Client: My starting design is an 88-residue minibinder against the large ribosomal subunit protein bL9c of seed plants.

The target sequence: MVMVVAQKKAKKLRKIILKEDVSELGKKGQLLDVKAGYYRNYLHPLGMAQIATPQFLKEMRLEEERIEAEKKRVKEEAQQLALIFETVGAFKVKRKGGKGKQIFGTVTAQDLVDIIKAQLARDVDKRIVTLPEIRETGEYIAELKLHPEVTARVRFNVFAN

The starting binder: SEYDFRAFKRAGRAFIRRATRRSMRRLIRAAKRFKAAASDEELRRIAMSIIFLLEMMLAAKPSERAAIFNIVKGLIGKLVRLYRRLMQ

This is the structural model for those sequences.
């Protein structure tokens, strides 16, 4: 036999995930095929990438699915709560009366949060509440940003004790 | 359907008479059947609100249930009145 010419090994590709943004290569979390030497001698020692084994890819997909399911669940809960606010009608807010229609003090975001907790057993962050100026009895509408994509309009009546 | 409405009313009365976990679950089932059969959008919205509130009530502490009960009772009445009006 003619001596077999020493066959250069074909350069192997490695499927990797970037652990940080790498200029000219991609962004953090991106799945790429790179030459094995580039990974072994550069990306791995600098902590810039890790091997995307089939097991790791499966685990990553499952975690992504869990995260997306949780996001969907949270949004759906906000949508249902907004539906309840729109369906149940106006909440009642009591204040000490002054002369005529006037009330002592005002109605704050915390007051509305407390009333929602009392009537629906639901905790709401006062920072998501937008209220009009309230100086007298009457019907008012607050906006609650329950979720980045869900804003509820909450009707309430202010009346004197 | 009229059958689903009657079943809903019966479950609603049982819940109003005595709000137990059993009566809450019964009303949830009846409301789901009624909602599935209803074509009117407001009837469906009220039924859905009742279902969600009952699920919240089942998860709530006993001390928190009284307020939710009153809201559900009101919505049951609202649904019954709307249904009768639509069937005239």
């Amino acid at each position: 036999m003619v001596m077999v010419v020493a066959q250069k090994k074909a350069k192997k590709l490695r499927k990797i995930i970037l652990k940080e943004d790498v200029s000219e290569l991609g962004k953090k979390g991106q799945l790429l095929d790179v030459k094995a030497g580039y990974y072994r001698n550069y990306l791995h020692p600098l902590g810039m990438a890790q091997i995307a084994t089939p097991q790791f890819l499966k685990e990553m997909r499952l975690e992504e699915e869990r995260i997306e399911a949780e996001k969907k669940r949270v949004k759906e809960e906000a949508q249902q709560l907004a539906l309840i606010f729109e369906t149940v009608g106006a909440f009642k807010v009591k204040r000490k009366g002054g002369k005529g229609k006037q009330i002592f003090g005002t109605v704050t975001a915390q007051d509305l949060v407390d009333i929602i907790k009392a009537q629906l057993a639901r905790d709401v962050d006062k920072r998501i509440v937008t209220l009009p100026e309230i100086r007298e009895t009457g019907e008012y509408i607050a906006e609650l940003k329950l979720h980045p994509e869900v804003t509820a309009r909450v009707r309430f009546n202010v009346f004197a004790n | 359907s009229e059958y689903d409405f009657r079943a809903f009313k019966r479950a609603g009365r049982a819940f109003i008479r005595r709000a137990t976990r059993r009566s809450m679950r019964r009303l949830i089932r009846a409301a789901k059947r009624f909602k599935a059969a209803a074509s009117d959008e407001e009837l469906r919205r009220i039924a859905m609100s009742i279902i969600f509130l009952l699920e919240m009530m089942l998860a709530a502490k006993p001390s928190e249930r009284a307020a939710i009960f009153n809201i559900v009772k009101g919505l049951i009445g609202k649904l019954v009145r709307l249904y009768r009006r639509l069937m005239q």

How does it sit?

Consultant: Its third and fourth helices lie against a mostly helical patch. On helix 3, Arg45 and Met48 touch target Leu83, Ser49 hydrogen-bonds to target Thr87, Phe52 meets target Gln80 and Ile84, Leu53 shares that isoleucine, and Met56 reaches target Leu120.

On helix 4, Glu64 forms a salt bridge with target Lys117 and touches target Ala121. Binder Ala67, Ile68 and Ile71 together cover target Val88, Gln119 and Leu120, while binder Lys78 hydrogen-bonds to the backbone of target Thr87. All structures and binding effects here come from computation, not measurement.

Client: The first step changes the binder by Phe52Tyr. What happens?

Consultant: Predicted affinity rises sharply, and this becomes the running best. The ring keeps its contacts with target Gln80 and Ile84 and now also meets Leu83. Tyrosine adds only a hydroxyl, so a ring with a polar tip seems to suit this spot, where a glutamine adjoins hydrophobic side chains.

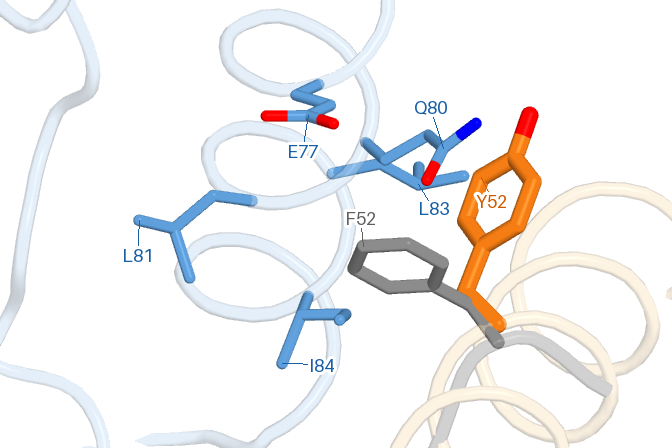
Phe52Tyr, with the old side chain gray, the new one orange, and target residues including Gln80, Leu83 and Ile84 blue. The close-ups each come from a single predicted structure, whose polar contacts are dashed; some don't hold up in repeat predictions, and the text doesn't count them.

Client: What about Tyr52Phe together with Lys78Thr?

Consultant: That pair is computed to be strongly unfavorable. The ring trades target Leu83 for Leu81, threonine loses the lysine's bond to the target Thr87 backbone, and binder Arg45 loses a salt bridge that the running best makes with target Glu86. Undoing the tyrosine could explain much of this, so the threonine's share is unclear.

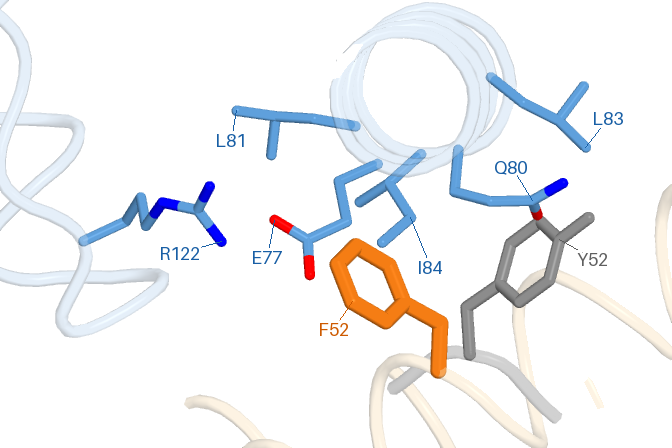
Tyr52Phe beside target Gln80, Leu81, Leu83 and Ile84.

Client: And Ile46Leu with Met48Phe?

Consultant: The variant is predicted to bind far more weakly. Binder Ile46 only grazes target Thr87, while Met48 rests on target Leu83. No reliable placement emerges afterward, so the new contacts are unknown. A rigid ring may fit less well than flexible methionine, but neither change is seen alone.

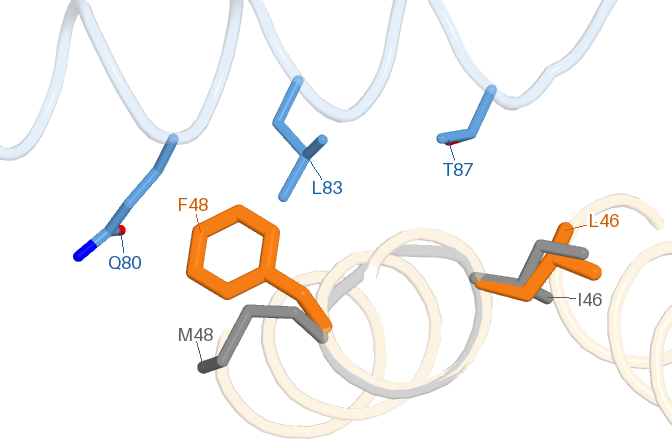
Met48Phe and Ile46Leu, laid onto the earlier pose near target Gln80, Leu83 and Thr87.

Client: How do Arg45Lys and Ile71Val fare together?

Consultant: They are predicted to be advantageous, and both join Tyr52 in the running best. Lys45 preserves the arginine's contact with target Leu83 and salt bridge to Glu86, and also lies against that glutamate. The smaller Val71 keeps target Leu120 but gives up Val88 and Gln119, while binder Leu75 gains contact with target Thr87. The helices may settle a little differently, though neither change can take sole credit.

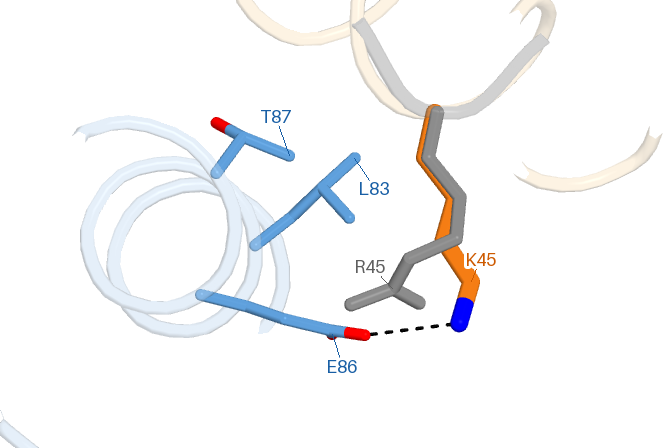
Arg45Lys with target Leu83, Glu86 and Thr87.

Client: What does Ser49Arg do?

Consultant: Predicted affinity falls steeply. In the running best, Ser49 nestles against target Ile84 and Thr87 and hydrogen-bonds to the threonine. With arginine, the binder cannot be placed with confidence. A long, charged side chain probably has no room there.

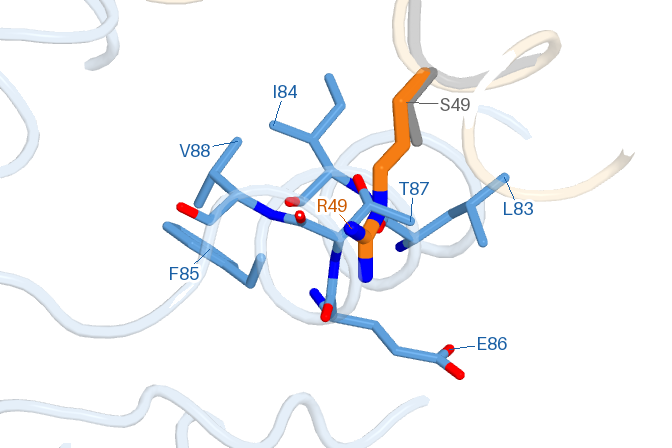
Ser49Arg, overlaid on the earlier pose by target Ile84, Glu86 and Thr87.

Client: Suppose the step is Met56Gly plus Lys78His.

Consultant: That is predicted to be very damaging, leaving no dependable bound arrangement. Binder Met56 touches target Arg122 in the running best, and Lys78 bonds to the target Thr87 backbone. Glycine removes a side chain and tends to loosen helices, while histidine has less reach than lysine. Either could be responsible.

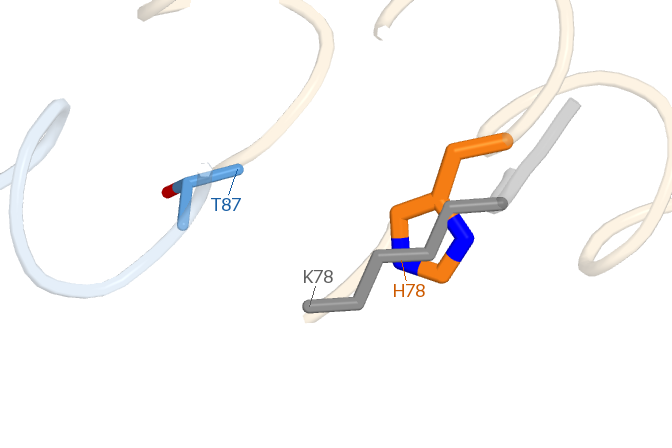
Lys78His next to target Thr87.

Client: What comes of Tyr52Ser?

Consultant: Binding is predicted to be much weaker. The tyrosine lies across target Gln80 and Leu83 in the running best, whereas the serine variant has no trustworthy pose. Both residues carry a hydroxyl, which suggests that the ring's surface and reach matter.

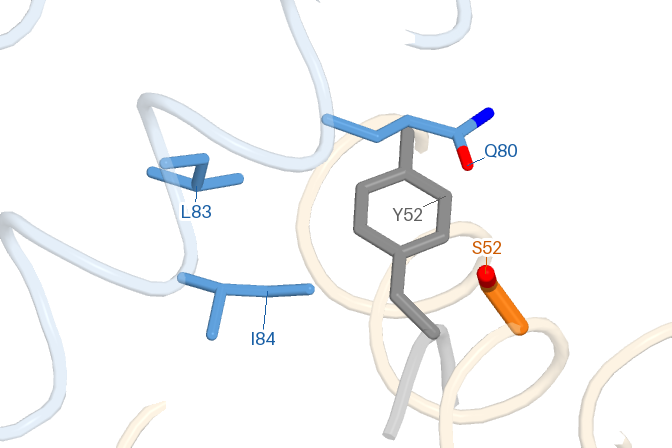
Tyr52Ser facing target Gln80, Leu83 and Ile84.

Client: And Lys61Ser combined with Val71Leu?

Consultant: The pair is predicted to be tolerated, with no clear gain, so the running best stands. Binder position 61 sits in a loop and makes no lasting target contact with either side chain. Leu71 touches target Leu120 just as valine does, so this position appears to allow some variation in hydrophobic size.

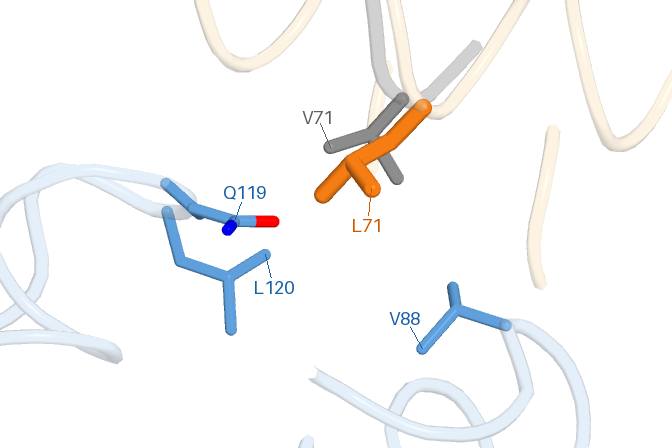
Val71Leu among target Val88, Gln119 and Leu120.

Client: How about Ser49Phe with Tyr52Met?

Consultant: Together they are computed to be highly unfavorable, and the binder's position becomes uncertain. Phenylalanine cannot supply the serine's hydrogen bond to target Thr87, and methionine replaces the ring covering target Gln80 and Leu83. Both losses plausibly contribute.

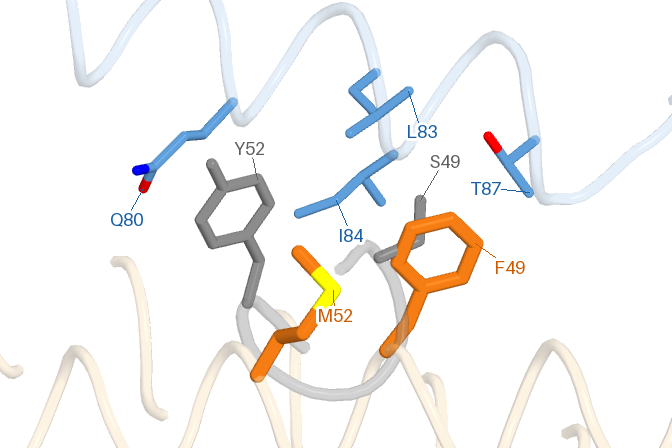
Ser49Phe and Tyr52Met with target Gln80, Leu83, Ile84 and Thr87.

Client: What is the result for Ser49Asn?

Consultant: Predicted affinity falls a long way, and no convincing complex emerges. Asparagine can form hydrogen bonds, but it is larger than serine and holds its polar atoms differently. Polarity alone apparently does not satisfy the spot against target Ile84 and Thr87.

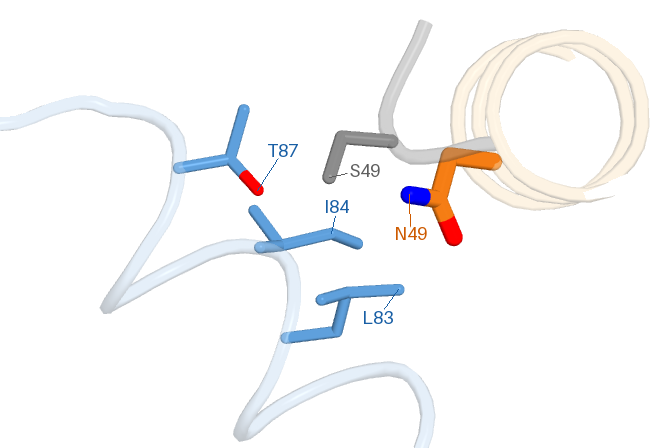
Ser49Asn near target Leu83, Ile84 and Thr87.

Client: And for Ser49Trp?

Consultant: This variant is predicted to bind much more weakly. Its contacts cannot be assigned reliably, but the largest side chain replaces a small one bonded to target Thr87. Crowding against the target helix is a likely cause, along with the missing hydroxyl.

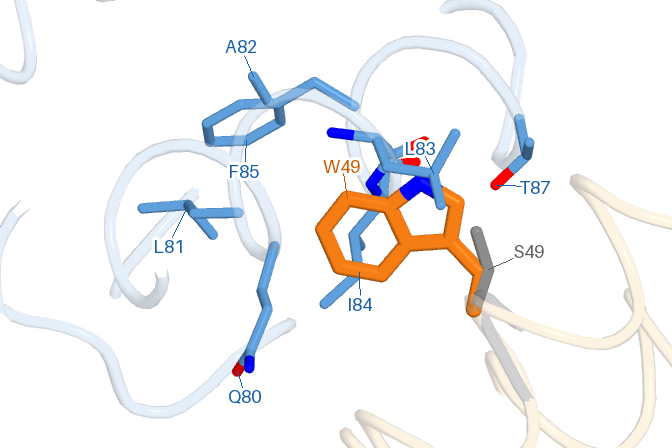
Ser49Trp, superimposed on the earlier pose beside target Leu83, Ile84 and Thr87.

Client: Where does Leu53Ile leave things?

Consultant: Predicted affinity is about level, and the change is not carried forward. Either isomer rests on target Ile84, so the hydrophobic contact seems to accept both shapes. Binder Val71 also picks up target Gln119, with no evident benefit.

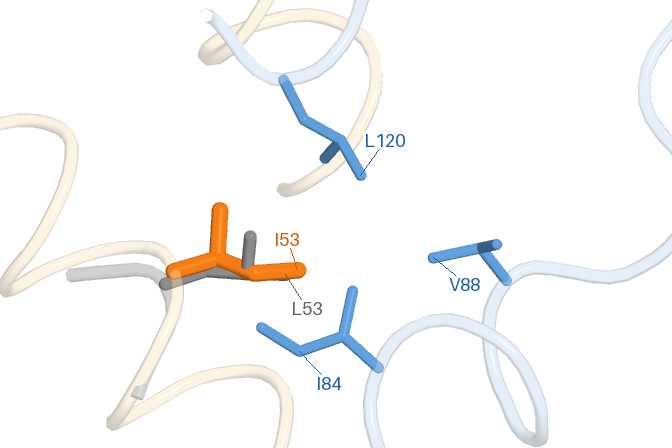
Leu53Ile with target Ile84, Val88 and Leu120.

Client: What follows from Leu75Val and Lys78Leu?

Consultant: The design is predicted to bind more weakly. Leu75 sits against target Thr87 and Val88, which the shorter valine only brushes. Leu78 hardly reaches that threonine and has no amine to bond to its backbone. Binder Lys45 and Ser49 also lose their packing against target Glu86 and Ile84, respectively, although Val71 gains target Gln119. The grip on this target helix seems to loosen, through either change or both.

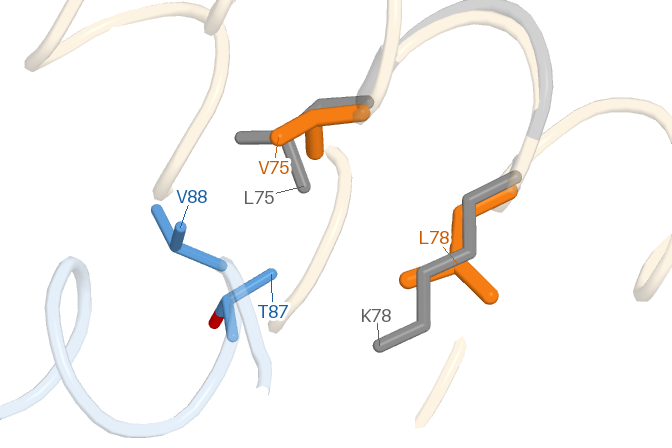
Leu75Val and Lys78Leu alongside target Thr87 and Val88.

Client: Take Ser49Trp with Leu53Val.

Consultant: That combination is predicted to be severely damaging. Both original residues contact target Ile84, and the variant has no well-defined placement. Since Ser49Trp alone is already very costly in the predictions, this says little about the valine.

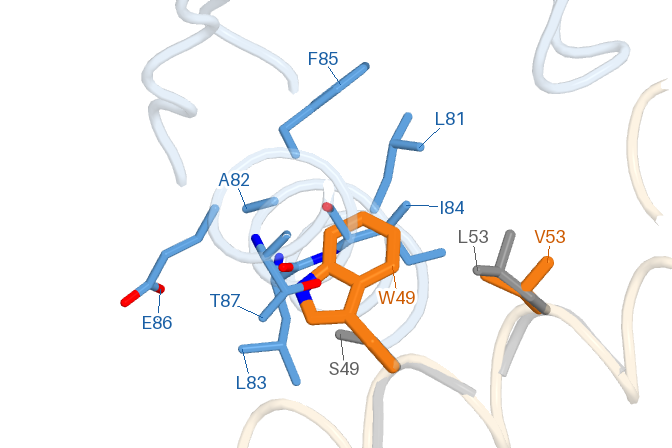
Ser49Trp and Leu53Val, laid onto the earlier pose near target Leu83, Ile84 and Thr87.

Client: How does Ala67Asn compare?

Consultant: It is computed to be roughly neutral, so alanine stays. Asparagine retains the contact with target Gln119, touches target Ala118 and hydrogen-bonds to its backbone. The new bond may merely repay the cost of taking water away from the amide.

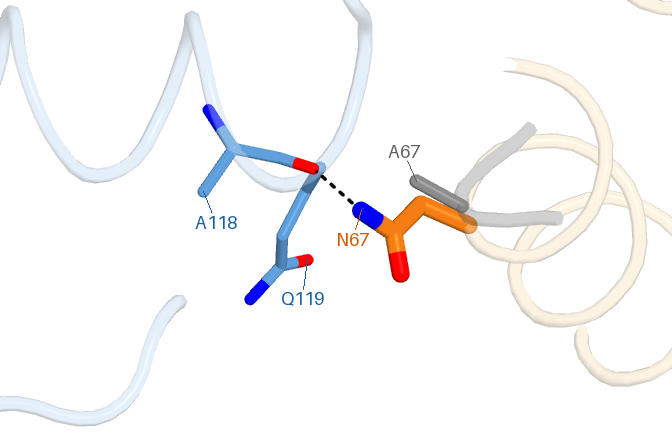
Ala67Asn beside target Ala118 and Gln119.

Client: What happens with Glu64Ala?

Consultant: Predicted affinity drops greatly. Glu64 touches target Ala121 in the running best, whereas Ala64 meets target Val88 and Leu120 in a different binding pose. The glutamate may help set the binder's orientation. Its starting salt bridge to target Lys117 is already absent from the running best, however, so the contacts do not fully explain the loss.

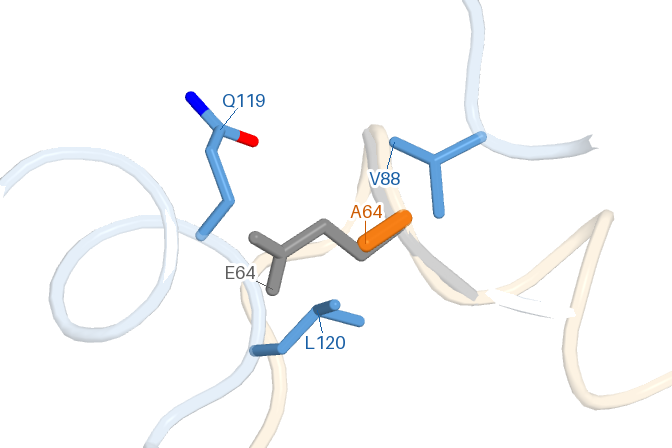
Glu64Ala, with the old binder laid onto the new pose, near target Val88, Gln119 and Leu120.

Client: And with Ala67Leu?

Consultant: The change is computed to be very unfavorable. Alanine lies against target Gln119, and the leucine variant finds no credible pose. Because asparagine is tolerated, size alone is an unlikely explanation. Hydrophobic bulk may fit poorly beside a target backbone to which it cannot hydrogen-bond.

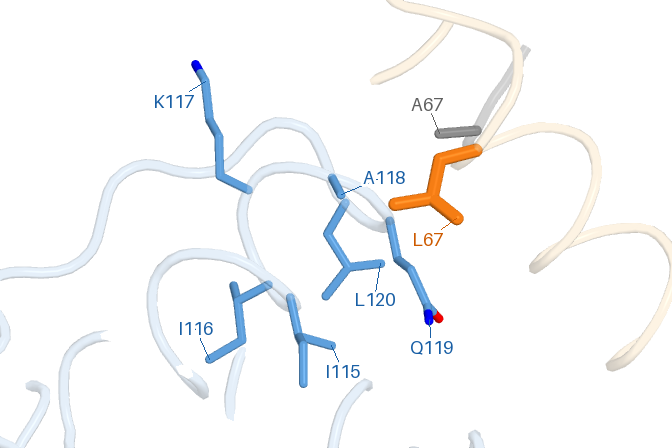
Ala67Leu, overlaid on the earlier pose by target Ala118, Gln119 and Leu120.

Client: Which design comes out best overall?

Consultant: The one carrying Arg45Lys, Phe52Tyr and Ile71Val. It is predicted to bind far more tightly than the start, with a confidently modelled interface.

Its sequence: SEYDFRAFKRAGRAFIRRATRRSMRRLIRAAKRFKAAASDEELRKIAMSIIYLLEMMLAAKPSERAAIFNVVKGLIGKLVRLYRRLMQ

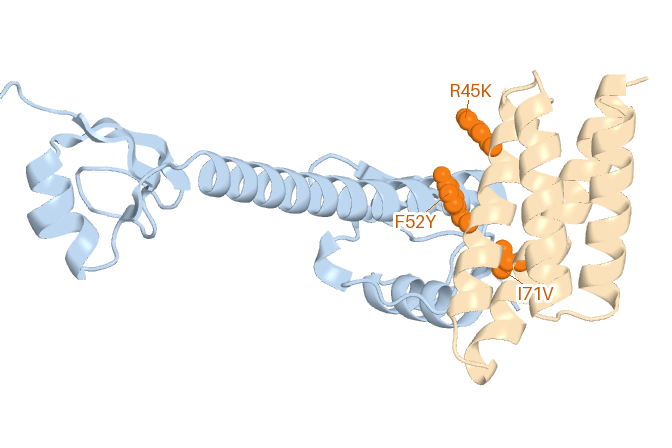
The final complex, with the target pale blue, the binder pale orange, and side chains that differ from the start as orange spheres.

Client: So what does this target want from a binder?

Consultant: The predictions favor hydrophobic cover over target Leu83, Ile84, Val88 and Leu120, with well-placed polar contacts to target Thr87. The clearest preferences on the binder are tyrosine at 52, over phenylalanine or serine, and a small hydrogen-bonding serine at 49. Every larger residue tried at 49 is predicted to bind much more weakly.

They also favor keeping binder Glu64, and alanine or asparagine at 67 while avoiding leucine there. Binder position 53 accepts leucine or isoleucine, and 71 valine or leucine. A positive side chain at 45 pairs with target Glu86.

Binder Met48, Met56, Leu75 and Lys78 look worth retaining, though that evidence comes only from paired changes, and Ile68 covers target Leu120 but is never varied. Above all, the predictions favor leaving the space by target Thr87 uncrowded and keeping a tyrosine ring against target Gln80 and Leu83.